Target: a bacterial transcriptional regulator of the MarR family.

Target sequence: MSASLLHDYIERISHLIRSETRIAGTDFDLQPIQLDVLHFLTRSNRYSNTPQSVTDYFGLTKGTVSQTIKALENKGLLLKTPDKKDGRKVHLSVTRTGRKLLDKAMPARVVAGAWGELAEDDRDRLLADLSQLLAKMQEANGMNAFGVCRTCRFNTQVSDTKFFCELTQEPLSATDVTLLCREHTIPTEEAEAAKIEAAER

Starting minibinder sequence: QSPAQEAYARRVLQRGRERVRFKEQLGGRAADEDEQDMLEEALANADSVLERRGGPNDPVSRELRRLAEKLRQ

This is the structural model for those sequences.
Amino acid sequence: MSASLLHDYIERISHLIRSETRIAGTDFDLQPIQLDVLHFLTRSNRYSNTPQSVTDYFGLTKGTVSQTIKALENKGLLLKTPDKKDGRKVHLSVTRTGRKLLDKAMPARVVAGAWGELAEDDRDRLLADLSQLLAKMQEANGMNAFGVCRTCRFNTQVSDTKFFCELTQEPLSATDVTLLCREHTIPTEEAEAAKIEAAER
Amino acid sequence: QSPAQEAYARRVLQRGRERVRFKEQLGGRAADEDEQDMLEEALANADSVLERRGGPNDPVSRELRRLAEKLRQ
Repeated sequence: MSASLLHDYIERISHLIRSETRIAGTDFDLQPIQLDVLHFLTRSNRYSNTPQSVTDYFGLTKGTVSQTIKALENKGLLLKTPDKKDGRKVHLSVTRTGRKLLDKAMPARVVAGAWGELAEDDRDRLLADLSQLLAKMQEANGMNAFGVCRTCRFNTQVSDTKFFCELTQEPLSATDVTLLCREHTIPTEEAEAAKIEAAER
Repeated sequence: QSPAQEAYARRVLQRGRERVRFKEQLGGRAADEDEQDMLEEALANADSVLERRGGPNDPVSRELRRLAEKLRQ
């Protein structure tokens, strides 16, 4: 098995997803990027649902992100809310209308169809393998960011349902740890060992 | 300063540099609402780091102060 096959598979999967995202966008009168941003916002934690975070995640110009946010806002699919601690910060939240649209449009049909054909054990294994691959690719690129909070270097489990972020020094809910975080940092061997030790106490 | 706080401060610094460059590229054109939101976020994050970090010989704090001054202008 070669890295060239892996590269090929990822590119072909990405092409299928983009093609379906365009079709879904047409059905709901949305450009593909508008649909993608809306989806990203529903999966982003409170540290990551800002205009700057959208710019960083998608690698787009600030003008393109501005146009996207305005279009979604004009369509009633997202709202801006000032941060409660520092009103200079703005949070982007998806409206009920936006969430209903996403329930119909996402995930792409080819993804949902393939997922539906897999047994439960195969689904779990696939997610684990893809998560590991993504982590390795981010490490090789020398970039941190936009990983699931549960796997972050700074995530500490306090109990079955309570977590804590060492970076922000704030408690995290069970829901929070399932979300994407712009500050996600790949675990180190030492940091991972310390988390395991703390959890076993 | 913990390793987590040091890492965050460095990210805020890098993001602040990018936002100052963006502001400079405007060339006197007014930022639109969303562009201004992005500049304000960078300034707010820089100020937050500076509240927790200090010392006249801290190079990260010195650079953050410089970036914040440019972002306020």

Every structure and binding outcome described here was predicted by computation rather than measured.

## Variant 1: R11->Q

The mutation R11->Q, in the binder's first helix, greatly reduced predicted binding relative to the starting design, which served as the baseline. R11 had formed a salt bridge with target E183 and hydrogen bonds to the E183 backbone and T185. The variant could not be placed reliably on the target, plausibly because glutamine lacks arginine's charge and reach.

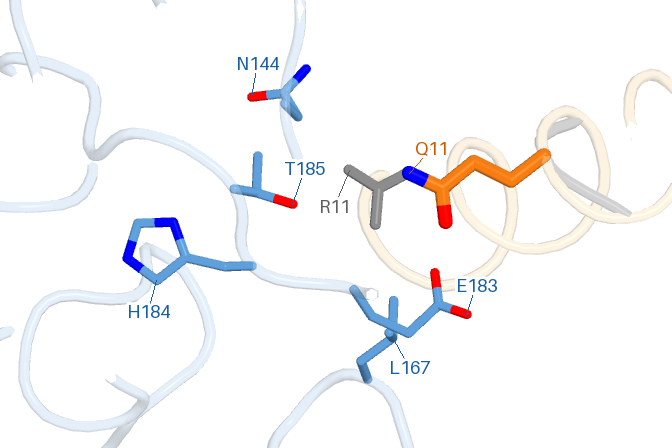
R11->Q overlaid on the baseline pose, with the old side chain in gray, the new one in orange and target residues, including E183 and T185, in blue. In every panel, a dashed line is a polar contact in that particular model; a bond that most other predictions lack is treated as absent in the text.

## Variant 2: R15->N

One helical turn further along, R15->N had a strongly negative predicted effect. Binder R15 had paired with target E183 while lying near the like-charged R182. With asparagine, no dependable binding pose emerged, suggesting that the salt bridge was worth more than any relief from repulsion.

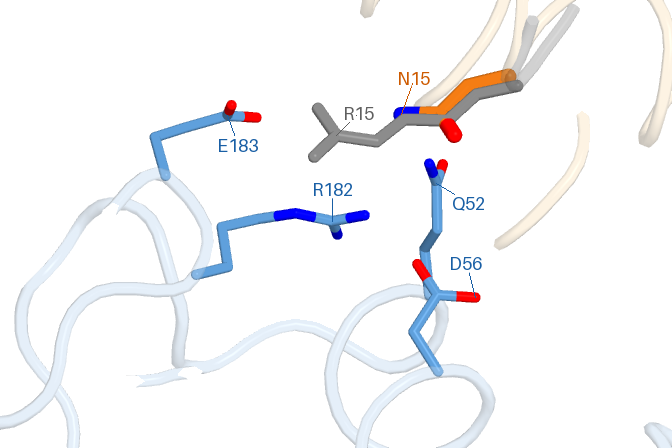
R15->N beside target Q52, D56, R182 and E183.

## Variant 3: F22->D

Predicted binding was sharply reduced by F22->D in the first helix. The binder's aromatic ring had rested against target K62. Although aspartate could in principle pair with lysine, the modelled complex became uncertain. A broad nonpolar surface may suit the lysine's hydrocarbon stem better than a short, charged group does.

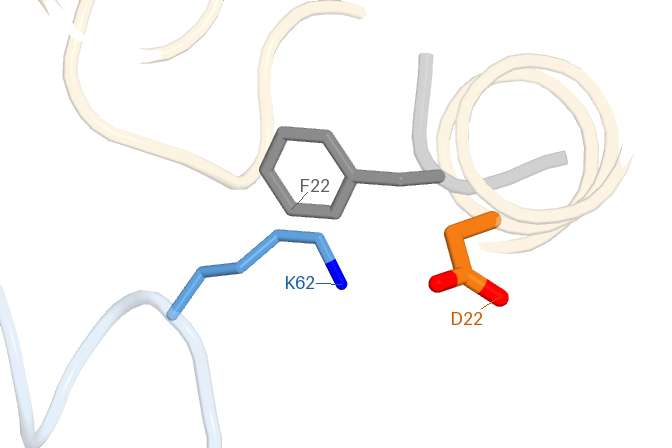
F22->D superimposed on the baseline pose, next to target K62.

## Variant 4: E35->M

In the binder's second helix, E35->M greatly reduced predicted binding. E35 had only grazed target K62 and G63, yet the variant had no reliable pose. Such marginal contacts did not explain the size of the loss.

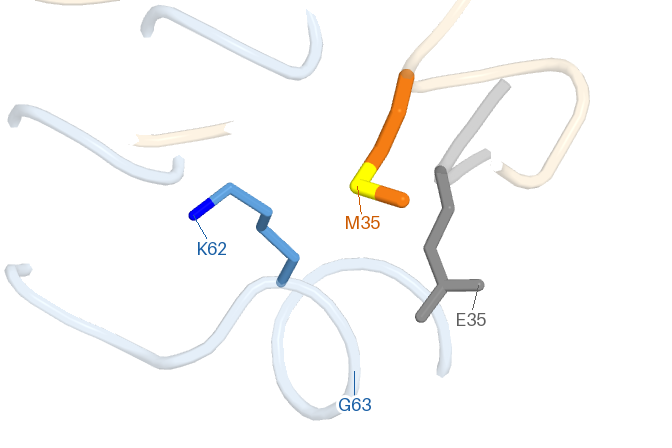
E35->M on the baseline pose, near target K62 and G63.

## Variant 5: A4->W

The predicted effect of A4->W, early in the first helix, was negative. Alanine had nestled against target F154, E166 and L167. Tryptophan still touched E166 and L167 but lost F154, suggesting that the bulky ring fitted this patch less well than a methyl group.

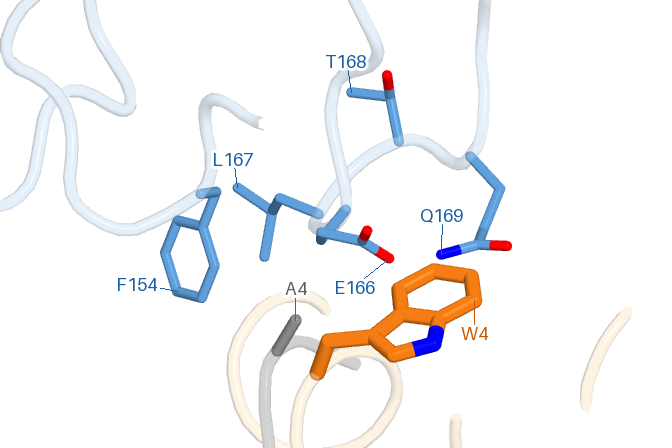
A4->W among target residues including F154, E166 and L167.

## Variant 6: D37->E

Lengthening an acidic side chain in the second helix, D37->E reduced predicted binding. Glutamate preserved the salt bridge to target K80 but gave up aspartate's contact with target V90, and binder E33 lost its own bridge to K80. The extra methylene probably disturbed the arrangement around that lysine.

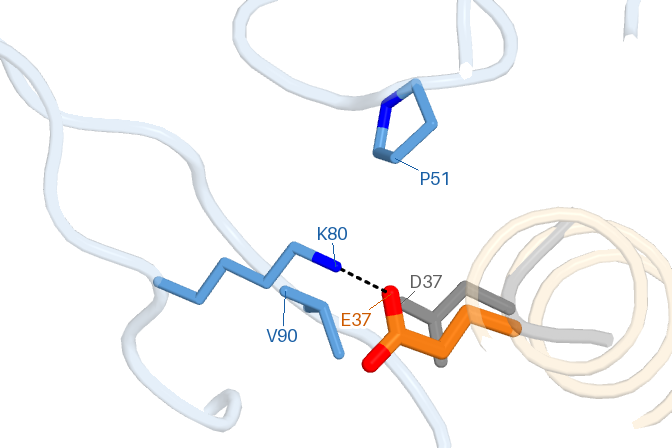
D37->E with target P51, K80 and V90.

## Variant 7: E41->D

E41->D, also in the second helix, had a large negative predicted effect. Binder E41 had lain against target T50 and Q52, hydrogen-bonding to T50 and forming a salt bridge with R182. Aspartate kept the charge but yielded no convincing complex, perhaps because it was too short to reach these partners.

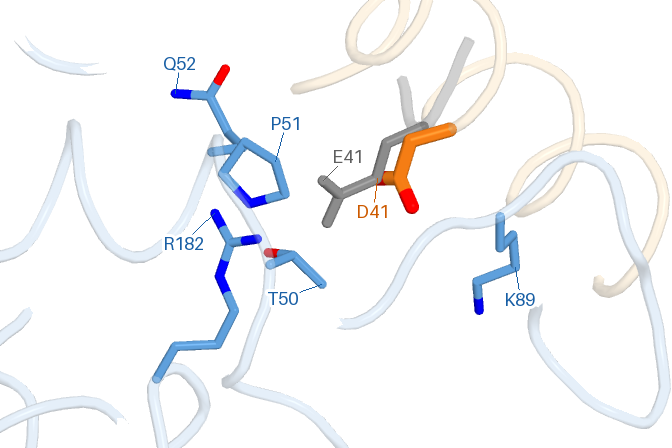
E41->D near target T50, Q52 and R182.

## Variant 8: R11->Y

With R11->Y in the first helix, predicted binding was greatly reduced. The variant's placement was uncertain, whereas arginine had engaged target E183 and T185. Tyrosine and glutamine can both form hydrogen bonds, so their shared outcome pointed to a need for arginine's positive charge or its geometry.

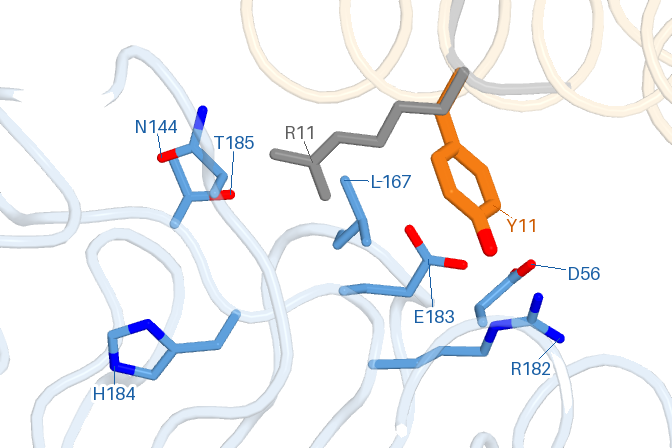
R11->Y laid over the baseline pose, with target L167, E183 and T185.

## Variant 9: E41->Q

The predicted effect of E41->Q in the second helix was strongly negative. Glutamine retains roughly the length and hydrogen-bonding ability of glutamate but cannot form its salt bridge with target R182. No trustworthy pose was obtained, which implied that charge mattered here as well as reach.

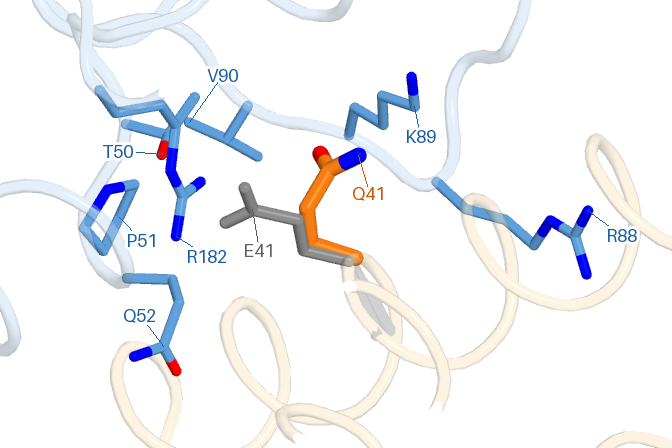
E41->Q on the baseline pose, alongside target T50, Q52 and R182.

## Variant 10: E41->Y

An aromatic mutation at the same position, E41->Y, severely reduced predicted binding. A bulky, neutral ring replaced the carboxylate that had engaged target T50 and R182, and the complex was poorly defined. All the replacements of binder E41 were consistent with a need for negative charge at glutamate's length. The starting design remained the baseline.

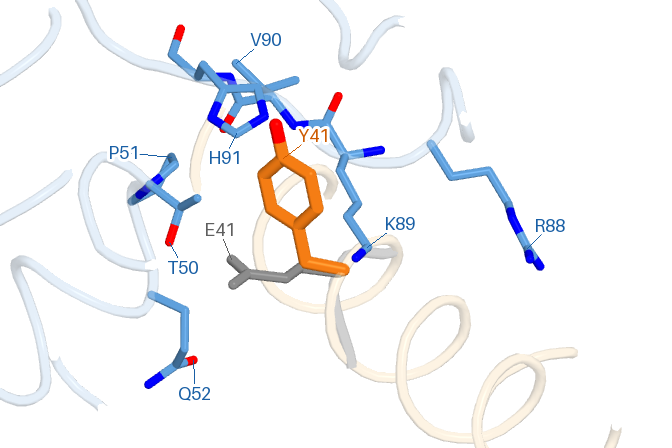
E41->Y overlaid on the baseline pose, with target T50, Q52, R88 and K89.

## Variant 11: D34->T

D34->T, near the start of the second helix, greatly improved predicted binding and was carried into the new baseline. Aspartate had hydrogen-bonded to target S66 and formed salt bridges with K70 and K80. Threonine instead sat against target P51 and S66 and hydrogen-bonded to K80.

Elsewhere, binder E41 gained a hydrogen bond to the backbone of target Q52, while binder E33 came near the like-charged target E73. Threonine's methyl and hydroxyl groups may suit this partly nonpolar site well enough to outweigh the lost salt bridges.

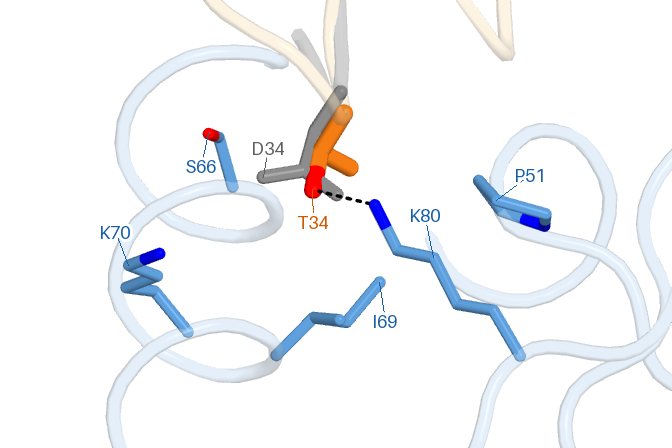
D34->T surrounded by target P51, S66, I69, K70 and K80.

## Variant 12: D32->Q

Against the new baseline, D32->Q in the loop before the second helix had a strongly negative predicted effect. Binder D32 had hydrogen-bonded to target S66, and the variant lacked a credible pose. The longer, neutral side chain may have been unable to preserve that bond or the local loop shape.

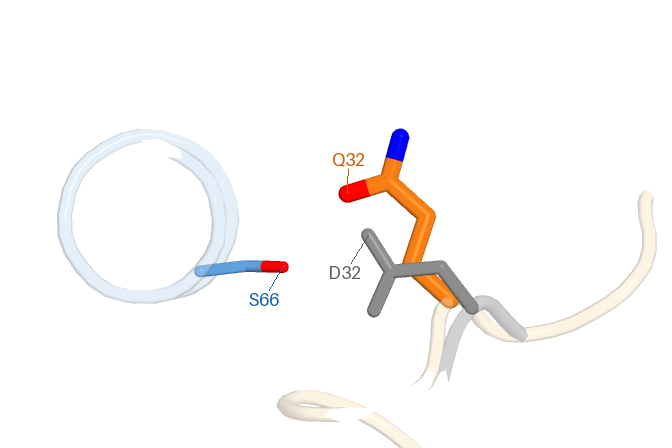
D32->Q superimposed on the baseline pose beside target S66.

## Variant 13: A44->Q

Predicted binding was greatly reduced by A44->Q in the second helix. Alanine had fitted against target R88 and K89, whereas glutamine contacted D86 and K89. Binder A4 also picked up contact with target E166. The loss of contact with R88 suggested that a small side chain allows a closer fit against this target loop.

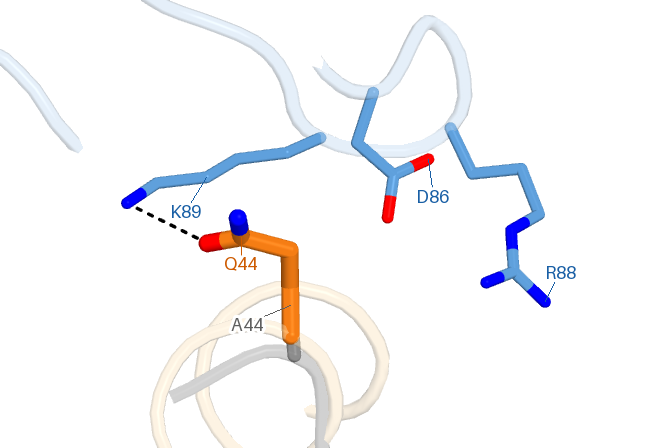
A44->Q facing target D86, R88 and K89.

## Variant 14: R19->Q

R19->Q, in the first helix, had a positive predicted effect and joined D34->T in the baseline. Arginine had hydrogen-bonded to target Q52 and leaned against Q52 and K62, bringing its positive charge close to the lysine's. Glutamine kept only the hydrogen bond.

Binder A4 gained contact with target E166, as did binder M38 with target Q52. Meanwhile, binder E18 lost a salt bridge to target K62, and binder E41 lost its hydrogen bond to the target's Q52 backbone. Relief of charge repulsion plausibly helped offset these losses.

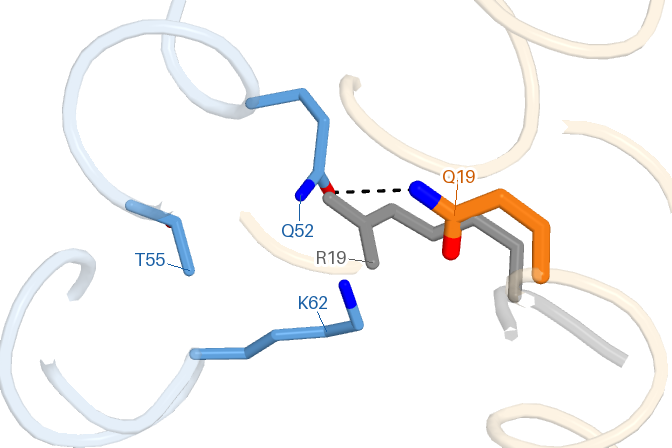
R19->Q with target Q52, T55 and K62.

## Variant 15: E40->N

E40->N in the second helix left predicted binding essentially unchanged and was not retained. Both side chains lay against target R88, suggesting that this contact depended little on a negative charge.

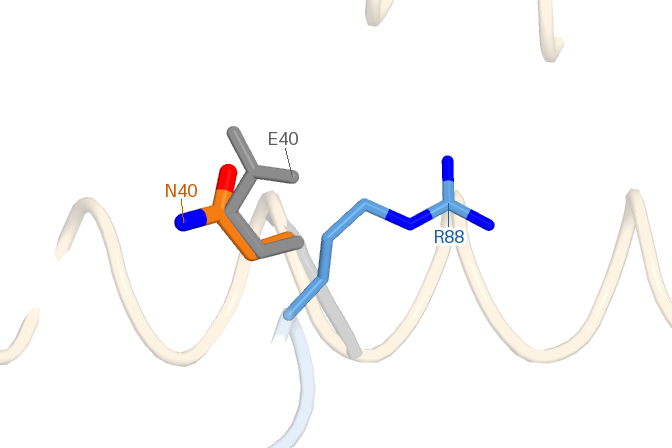
E40->N next to target R88.

## Overall design and target preferences

The best design combined D34->T and R19->Q. Its interface was modelled with confidence, and its predicted binding was greatly improved over the start.

Final sequence: QSPAQEAYARRVLQRGREQVRFKEQLGGRAADETEQDMLEEALANADSVLERRGGPNDPVSRELRRLAEKLRQ

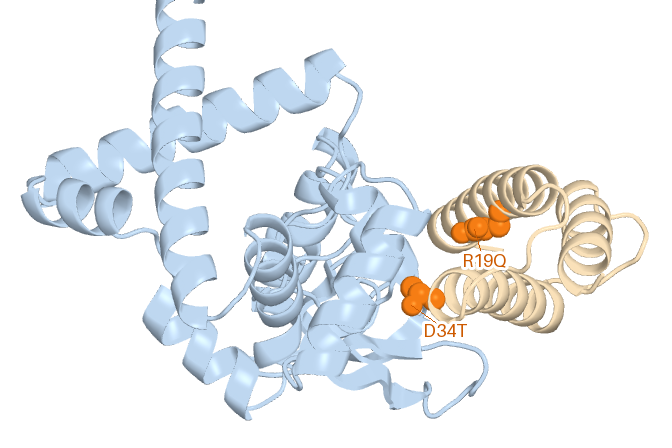
The whole final complex, with the target in pale blue, the binder in pale orange and the mutated side chains Q19 and T34 as orange spheres.

The predictions favored an interface carried mainly by the binder's first two helices. The first helix did best with arginines at 11 and 15 facing target E183, phenylalanine at 22 against target K62, and neutral glutamine at 19 bonding to target Q52. In the connecting loop, aspartate at 32 suited target S66. The second helix did best with threonine at 34 near target P51 and K80, aspartate at 37 pairing with K80, and glutamate at 41 reaching target T50 and R182. Glutamate was also preferred to methionine at binder position 35, for unclear reasons, while position 40 tolerated asparagine.

The predictions argued against enlarging binder A4 or A44, placing a positive charge at 19 beside target K62, and neutralizing binder R11, R15 or E41. They also disfavored changing the length of the acids at 37 and 41, even with the charge preserved.